Side-chain replacements in a nanobody against the bacillithiol system redox-active protein YtxJ

The target, YtxJ from Bacillales: MAELKQITSEAEWEALLQGSKEKPAFLFKHSTTCPVSANAYKEYQEFATDLDKYYLIVSESRPVSNQVAEDLGIKHESPQIFLLNDGKAAWNTSHWNITEKNMKEALEENIK

The starting nanobody: EVQLVESGGGLVQPGGSLRLSCAASGFNISDYVFIHWVRRAPGKGEELVARIRLDRGATYYADSVKGRFTISADISKNTAYLQMNSLRVEDTAVYYCARYDYTITPSGITVYYPHWGQGTLVTVSS

Co-folded model of the target and the binder:
Amino acid sequence: MAELKQITSEAEWEALLQGSKEKPAFLFKHSTTCPVSANAYKEYQEFATDLDKYYLIVSESRPVSNQVAEDLGIKHESPQIFLLNDGKAAWNTSHWNITEKNMKEALEENIK
Amino acid sequence: EVQLVESGGGLVQPGGSLRLSCAASGFNISDYVFIHWVRRAPGKGEELVARIRLDRGATYYADSVKGRFTISADISKNTAYLQMNSLRVEDTAVYYCARYDYTITPSGITVYYPHWGQGTLVTVSS
Repeated sequence: MAELKQITSEAEWEALLQGSKEKPAFLFKHSTTCPVSANAYKEYQEFATDLDKYYLIVSESRPVSNQVAEDLGIKHESPQIFLLNDGKAAWNTSHWNITEKNMKEALEENIK
Repeated sequence: EVQLVESGGGLVQPGGSLRLSCAASGFNISDYVFIHWVRRAPGKGEELVARIRLDRGATYYADSVKGRFTISADISKNTAYLQMNSLRVEDTAVYYCARYDYTITPSGITVYYPHWGQGTLVTVSS
């Protein structure tokens, strides 16, 4: 079971997005005081994949969270998850739609 | 061998303009998502001035330079630029362009700090 990897800096975010041009990865925006986010985080932890799974904590890394939204051109939500591929978000969803089923389908539909 | 070489600095009066160049060699800038311009003023730390998404042309600026500075790139010349207009005394600094490197490990992303050349000095003085 792959361990979740936290990012805390804009430099780490930029490297993650650059790295997605070689191998896709997930990024999850987590709000630690939100029950919806706690449920989504649990789904993310339990989701089995060969891809790296990253997260940021919005309240601790707000400048990074803002940069993600600006760089991807996708409105901020919390919780929110992205499938990053080729320097862009191939897929994203938020709130109660963050489920193991939907993450699995996103991989199958967007990554070959 | 990867190199980023800055040029175009000089002495200019307040209100003046300069155009900085960052010539890349050893890699294609189009293979990277971002290139940065960073400055170091006397007695101050590093300030991110601007960055550009090379694959989309999207740009981002520090609040202190918005509306005055423009970052751009010419993929065919493997070169990034910083157009600096309406220069102020507080823009005096050594300007560097930078690219992050990284390694992915089982525990996360390890980011190497940007390559630093000698930079190009911009002095704004009457």

The site centered on a target helix carrying A11, E12 and E14 through G19, with K5, Y54, D71 and G87 around it. Every structure and binding effect described here came from evaluating computer models, and none was measured. Residues are numbered sequentially along each chain, without an antibody numbering scheme.

In the starting binder's CDR1, D31, Y32 and V33 gathered around target Q18, F34 lay against target E14, L17 and D71, and H36 hydrogen-bonded to E14. In CDR2, R51 formed salt bridges with target E14 and D71, and R53 bonded to the target backbone at D71 and G87. In CDR3, Y100, Y102, I109 and V111 covered the helix, while T105 made a backbone hydrogen bond to target K5. This was the first working design, meaning the best so far, and all replacements were made in the binder.

The R51->E/R56->N/G108->D design's predicted affinity sank far below that of the working design. R51 had paired with target E14 and D71, whereas R56 and G108 had only grazed the target. The variant had no reliable bound arrangement. Repulsion between the new glutamate and those acidic residues is a plausible cause, though it was not tested alone.

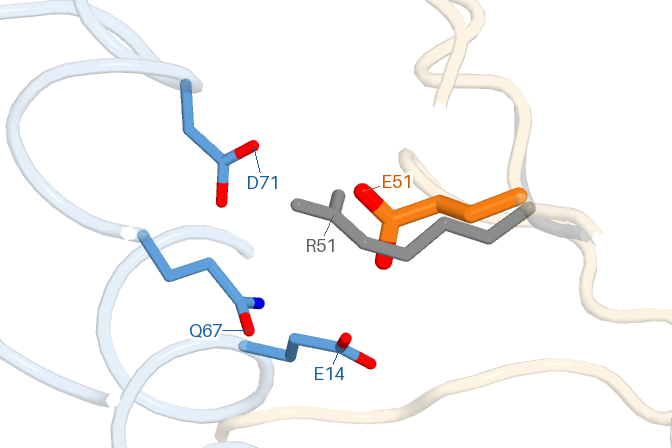
R51->E laid onto the earlier design's pose, with the old side chain gray, the new one orange and target E14, Q67 and D71 blue. The close-ups each come from a single predicted structure, whose polar contacts are dashed; only those that persist from model to model count as bonds in the text.

Y100->R/P114->Q, placed in the working design, appeared favorable to predicted binding. Y100 had rested against target E14; the arginine kept that contact, reached target A11 and added a salt bridge to E14. Position 114 had no lasting contact as either proline or glutamine, but could have influenced the shape of CDR3. Neither replacement could be credited separately, and both were carried forward.

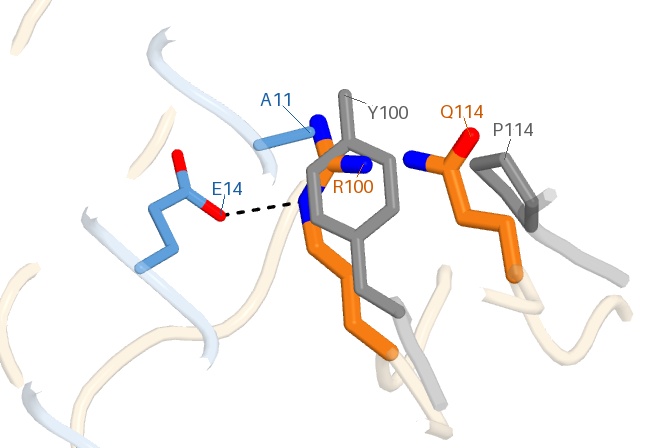
Y100->R/P114->Q, shown with target A11 and E14.

For V33->L/R56->N/P106->Y, the direction of predicted binding was upward. Leucine kept valine's backbone hydrogen bond to target Q18 and its contacts with L17 and K21, trading packing against Q18 for G87. The longer hydrophobic side chain may have suited that patch. N56 gave up arginine's bonds to the target backbone at D71 and L72, and Y106 lost proline's backbone bond to target K5. Despite those losses, all three replacements entered the working design.

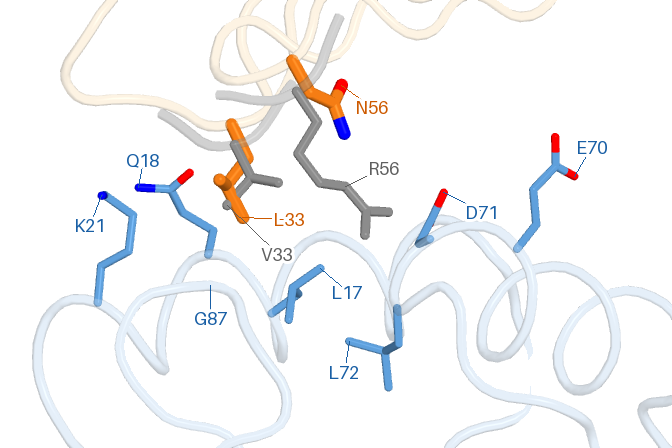
V33->L/R56->N, shown with target L17, Q18, K21, D71, L72 and G87.

Y102->F/G108->L was a predicted regression from the working design. Y102 had covered target A15, Q18 and G19, and phenylalanine, lacking the hydroxyl, no longer reached G19. L108 lost glycine's faint contact with target K5. Binder D31 and Y32 also let go of target Q18, and T105 of K5, suggesting a shift that new contacts elsewhere did not repay.

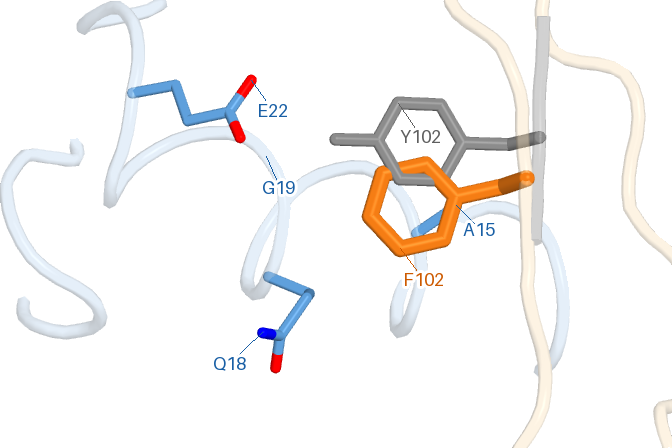
Y102->F beside target A15, Q18, G19 and E22.

With R51->N/R100->W, binding was predicted to be severely compromised. Both arginines had formed salt bridges with target E14, and R51 with D71 as well. No dependable complex emerged, so the new contacts are unknown, but neither neutral side chain could have supplied that charge pairing.

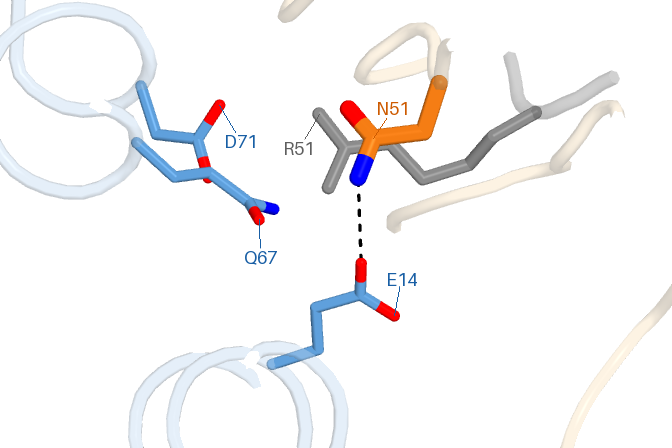
R51->N beside target E14, Q67 and D71.

After N56->R/R100->Y/Y106->P, the binder was expected to hold the target more loosely than the working design did. All three restored starting residues. R56 regained a hydrogen bond to the backbone of target D71, and P106 its backbone bond to target K5, while Y100 lay against target A11 and E14 without the salt bridge. These mixed changes did not reveal which replacement was costly.

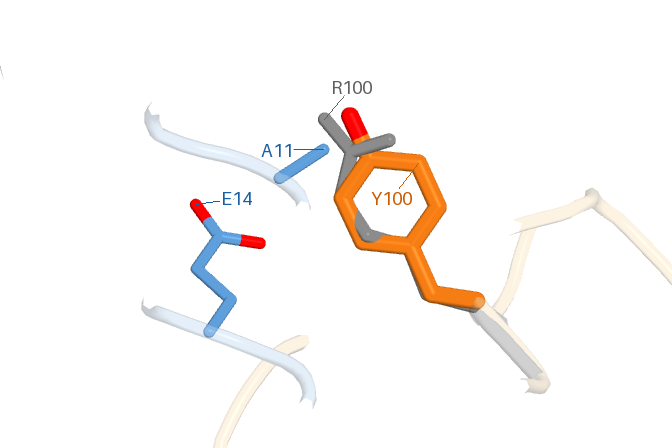
R100->Y beside target A11 and E14.

The computed affinity of the Y102->N/Y106->R design fell far below that of the working design. Y102 had spread over target A15, Q18 and G19, while Y106 had only brushed target E3 and K5. The variant could not be placed with any certainty. Exchanging a broad ring on the helix for a small polar group seems the likelier cause.

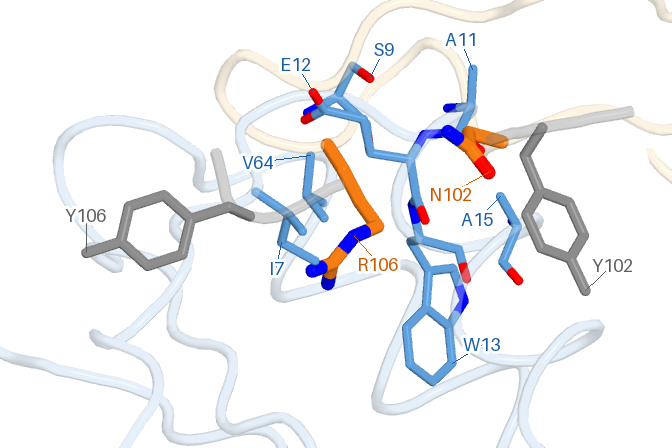
Y102->N/Y106->R laid onto the earlier design's pose, with target I7, S9, A11, E12, W13, A15 and V64.

In the models, D31->W/I109->M seemed strongly unfavorable to binding. D31's backbone hydrogen bond to target Q18 disappeared, and the bulky tryptophan merely skimmed Q18 and K21. Binder Y102 also left Q18. Methionine kept isoleucine's contacts with target L16 and Y54 and added E12, and CDR3 gained hydrogen bonds to target E3 and Q6. The disturbance around Q18 may have outweighed these additions.

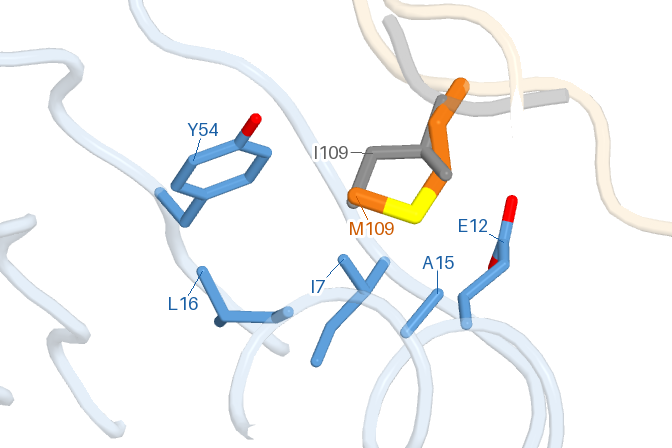
I109->M among target I7, E12, A15, L16 and Y54.

L33->F/R53->Y/Y106->L sent predicted binding sharply downward. Phenylalanine touched target Q18 but lost leucine's backbone bond to it and the packing against L17, K21 and G87. Y53 met target L17 and kept the bond to G87, but not to D71, and L106 made no persistent contact. Binder I109 came away from target L16 and Y54. An oversized ring at 33 could have displaced the binder, although the change at 53 might also have done so.

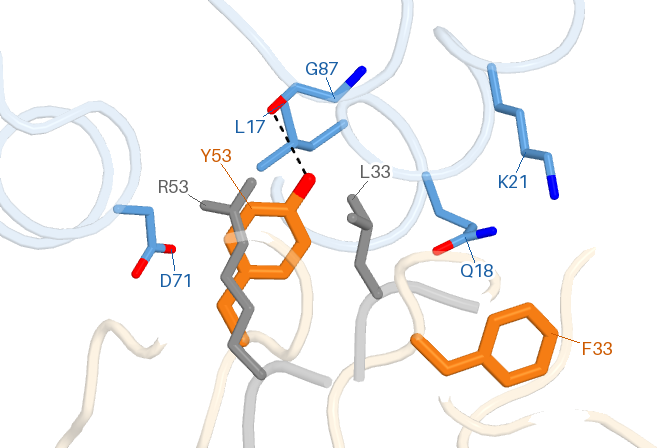
L33->F/R53->Y, shown with target L17, Q18, K21, D71 and G87.

Y32->N/Y102->V was computed to be a large step back from the working design. Both tyrosines had leaned on target Q18, and Y102 on A15 and G19 too. The smaller residues yielded no trustworthy binding mode, perhaps because they could not cover as much of the helix.

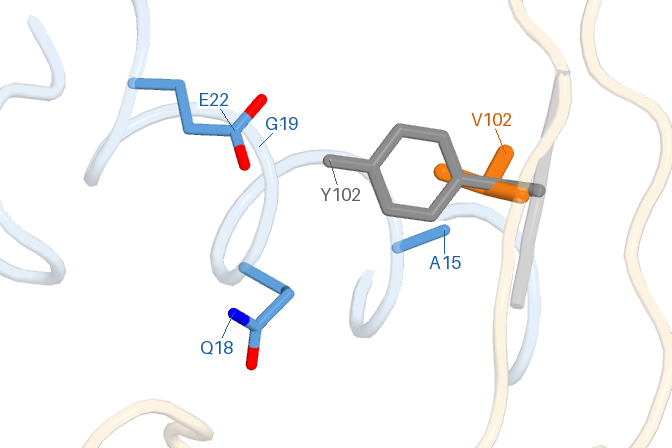
Y102->V beside target A15, Q18, G19 and E22.

Making R51->E/Y106->L was predicted to impair binding greatly. Y106 had been at the margin of the interface, whereas R51 had bridged target E14 and D71. No convincing complex was found. This repeated the earlier result for glutamate at 51 with a different companion, strengthening the inference that this acidic patch disfavors a negative charge.

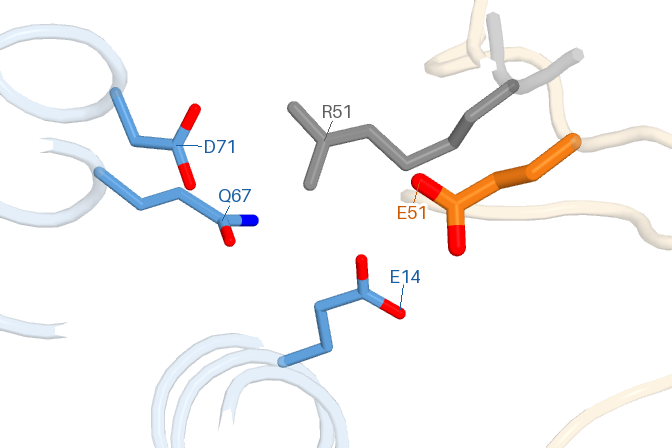
R51->E beside target E14, Q67 and D71.

After Y32->G/Y106->D, the modelled binder held on far more loosely than the working design. Glycine lost the tyrosine's contact with target Q18, and the backbone bonds from binder D31 and L33 to Q18 went with it. D106, like the tyrosine before it, only grazed target K5. The ring at 32 may have helped hold the CDR1 backbone in position, which flexible glycine would do poorly.

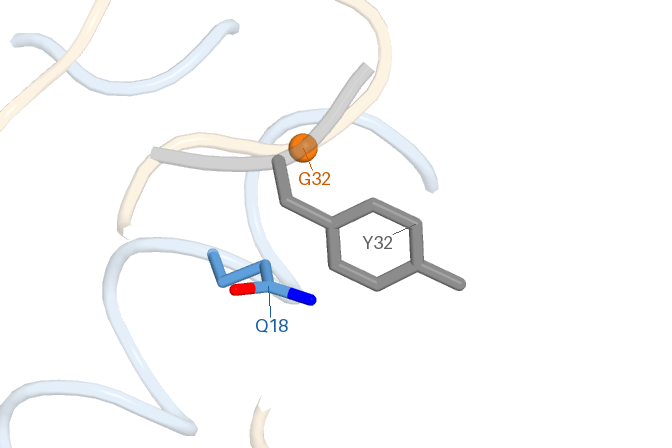
Y32->G beside target Q18.

The Y32->L/L33->H design's expected affinity dropped far below that of the working design. L32 did not maintain tyrosine's contact with target Q18. H33 touched and hydrogen-bonded to Q18 but abandoned leucine's packing against target L17, K21 and G87, and binder D31 and T105 lost their backbone bonds. A polar contact was apparently a poor exchange for the original CDR1 fit.

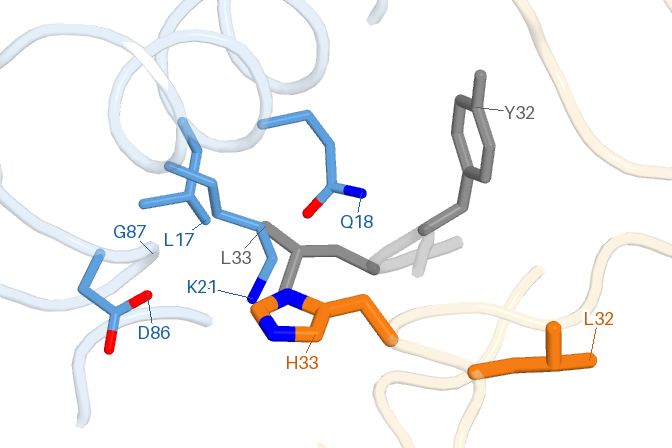
Y32->L/L33->H, shown with target L17, Q18, K21, D86 and G87.

Y32->T/F34->H/I109->L appeared highly unfavorable to computed binding. Y32 had contacted target Q18, F34 target E14, and I109 target L16 and Y54. With no credible bound structure to inspect, the loss could not be divided between the more polar CDR1 and the altered branching at 109.

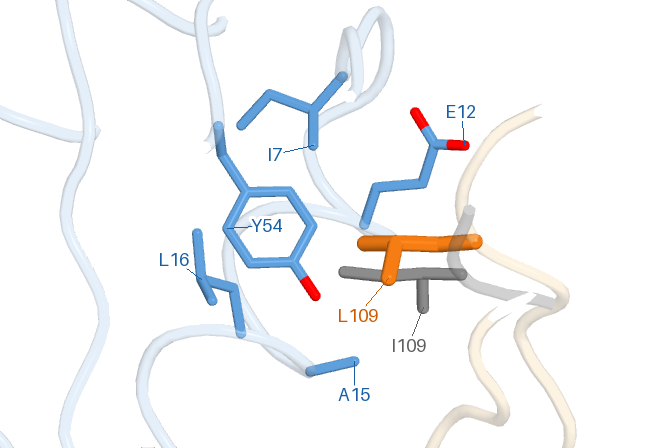
I109->L among target I7, E12, A15, L16 and Y54.

For R100->K/V111->Y, predicted binding moved steeply downward. R100 had contacted target A11 and E14, and V111 had sat against target A11 and E12. The variant found no well-defined position on the target. Since lysine preserved the positive charge, crowding by the much larger residue at 111 is a reasonable but unproven explanation.

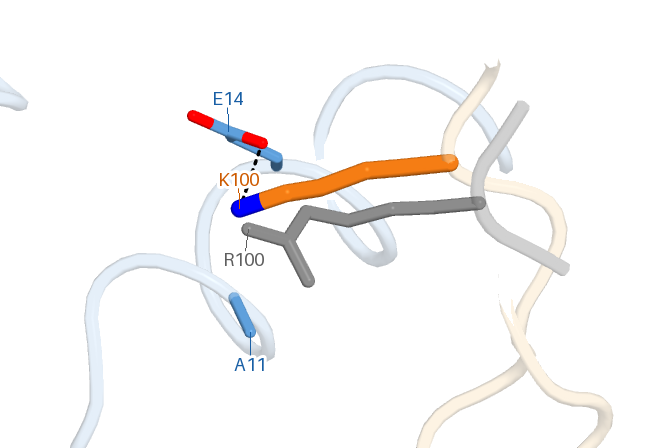
R100->K beside target A11 and E14.

R100->Y/Y106->P was a predicted improvement on the working design. Tyrosine lay against target E14 without arginine's salt bridge, and proline restored the backbone bond to target K5. Binder S107 gained a backbone-to-backbone bond with target Q6, and I109 reached target A15, so the rigid proline may have set the loop in a better shape. Both replacements were kept. This design differed from the earlier, less favorable N56->R/R100->Y/Y106->P design only at 56, which isolated a predicted preference for asparagine over arginine. The contacts did not explain that preference, since it was arginine that bonded to the target.

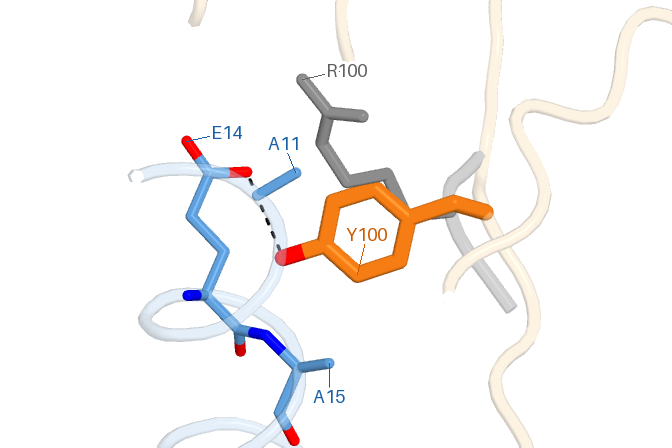
R100->Y beside target A11, E14 and A15.

With I104->F/S107->R, predicted binding was essentially untouched. I104 had rested on target K5, whereas phenylalanine lay against target L16, G19 and Y54. R107 lost serine's backbone bond with target Q6 and only brushed K5, while binder P106 lost its bond to K5 and Y102 its contact with G19. New packing may have balanced these losses, and the working design stayed as it was.

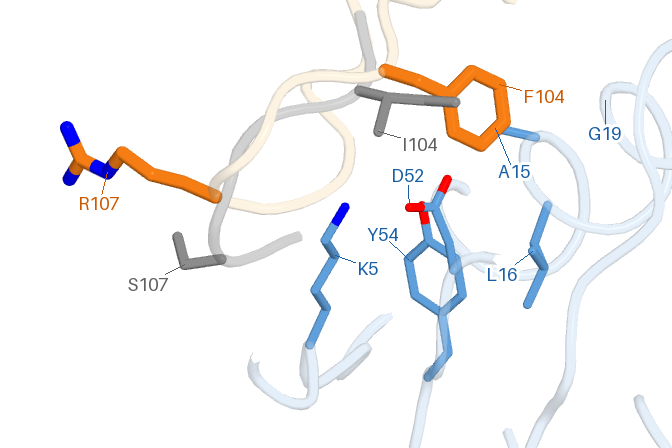
I104->F/S107->R, shown with target K5, A15, L16, G19, D52 and Y54.

After L33->P/T105->S, the binder's computed grip was far weaker than the working design's. Proline touched target Q18 but lost leucine's backbone bond to it and the contacts with L17 and K21. Proline has no backbone NH and restricts loop shape, which may also explain why binder D31 and Y32 left Q18. Serine lost threonine's backbone bond to target K5, so either replacement could have contributed.

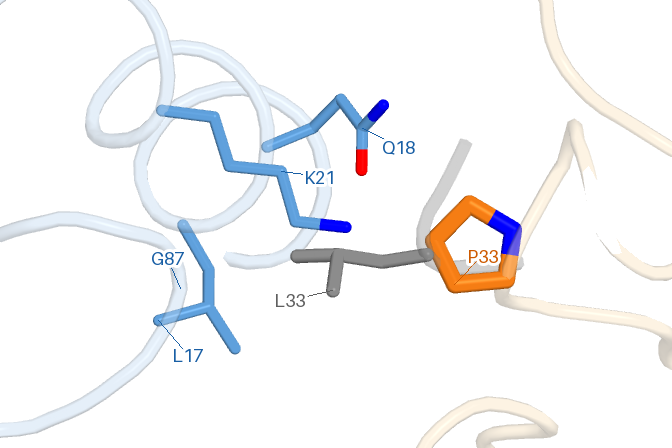
L33->P among target L17, Q18, K21 and G87.

The Y32->H/L33->G/F34->N design's predicted affinity sank far below that of the working design. The original residues had formed a largely hydrophobic surface against target E14, L17, Q18 and K21. No reliable complex remained, plausibly because smaller or more polar residues could not reproduce that surface.

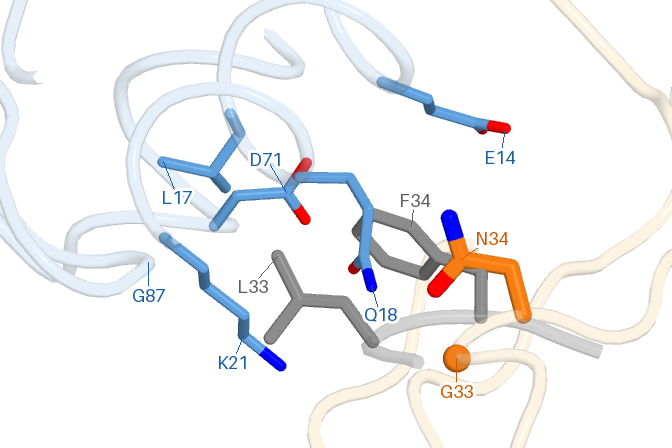
L33->G/F34->N, shown with target E14, L17, Q18, K21, D71 and G87.

The best design overall was the one produced by R100->Y/Y106->P. It differed from the start by V33->L/R56->N/P114->Q, had a well-defined modelled interface and was predicted to bind far better.

Its sequence: EVQLVESGGGLVQPGGSLRLSCAASGFNISDYLFIHWVRRAPGKGEELVARIRLDNGATYYADSVKGRFTISADISKNTAYLQMNSLRVEDTAVYYCARYDYTITPSGITVYYQHWGQGTLVTVSS

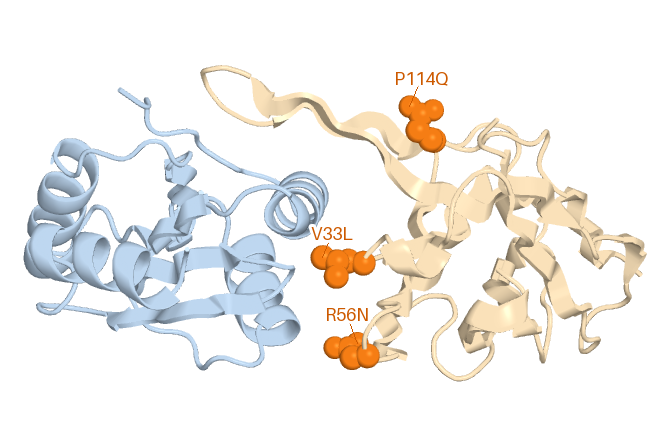
The whole final complex, with the target pale blue, the binder pale orange and the side chains that differ from the start as orange spheres.

Taken together, the predictions favored a binder that met target E14 and D71 with positive charge and surrounded target Q18 with rings and backbone hydrogen bonds. At the acidic patch, binder R51 supplied the salt bridges, supported by hydrogen bonds from H36 and R53 and packing from F34 and Y100. More arginine was not necessarily better: the best design did without a salt bridge from 100, and asparagine was preferred at 56. Around Q18, the favored binder residues were D31, Y32 and Y102, with a medium-sized aliphatic side chain at 33 reaching target L17 and K21. Elsewhere in CDR3, the predictions favored the branched hydrophobic I109 and V111 against the helix, and a T105, P106 and S107 backbone bonded to target K5 and Q6. Positions 104 and 107 tolerated a joint change, and the contribution of Q114 remained unresolved.

The predictions argued against acidic or neutral replacements at binder position 51, against losing tyrosine at 32 or 102, against aromatic residues, proline or glycine at 33, against polar residues at 34, and against added bulk at 31 or 111. Because these replacements always came in groups, the warnings were firmest at 32, 33, 51 and 102, where several different combinations lowered predicted binding.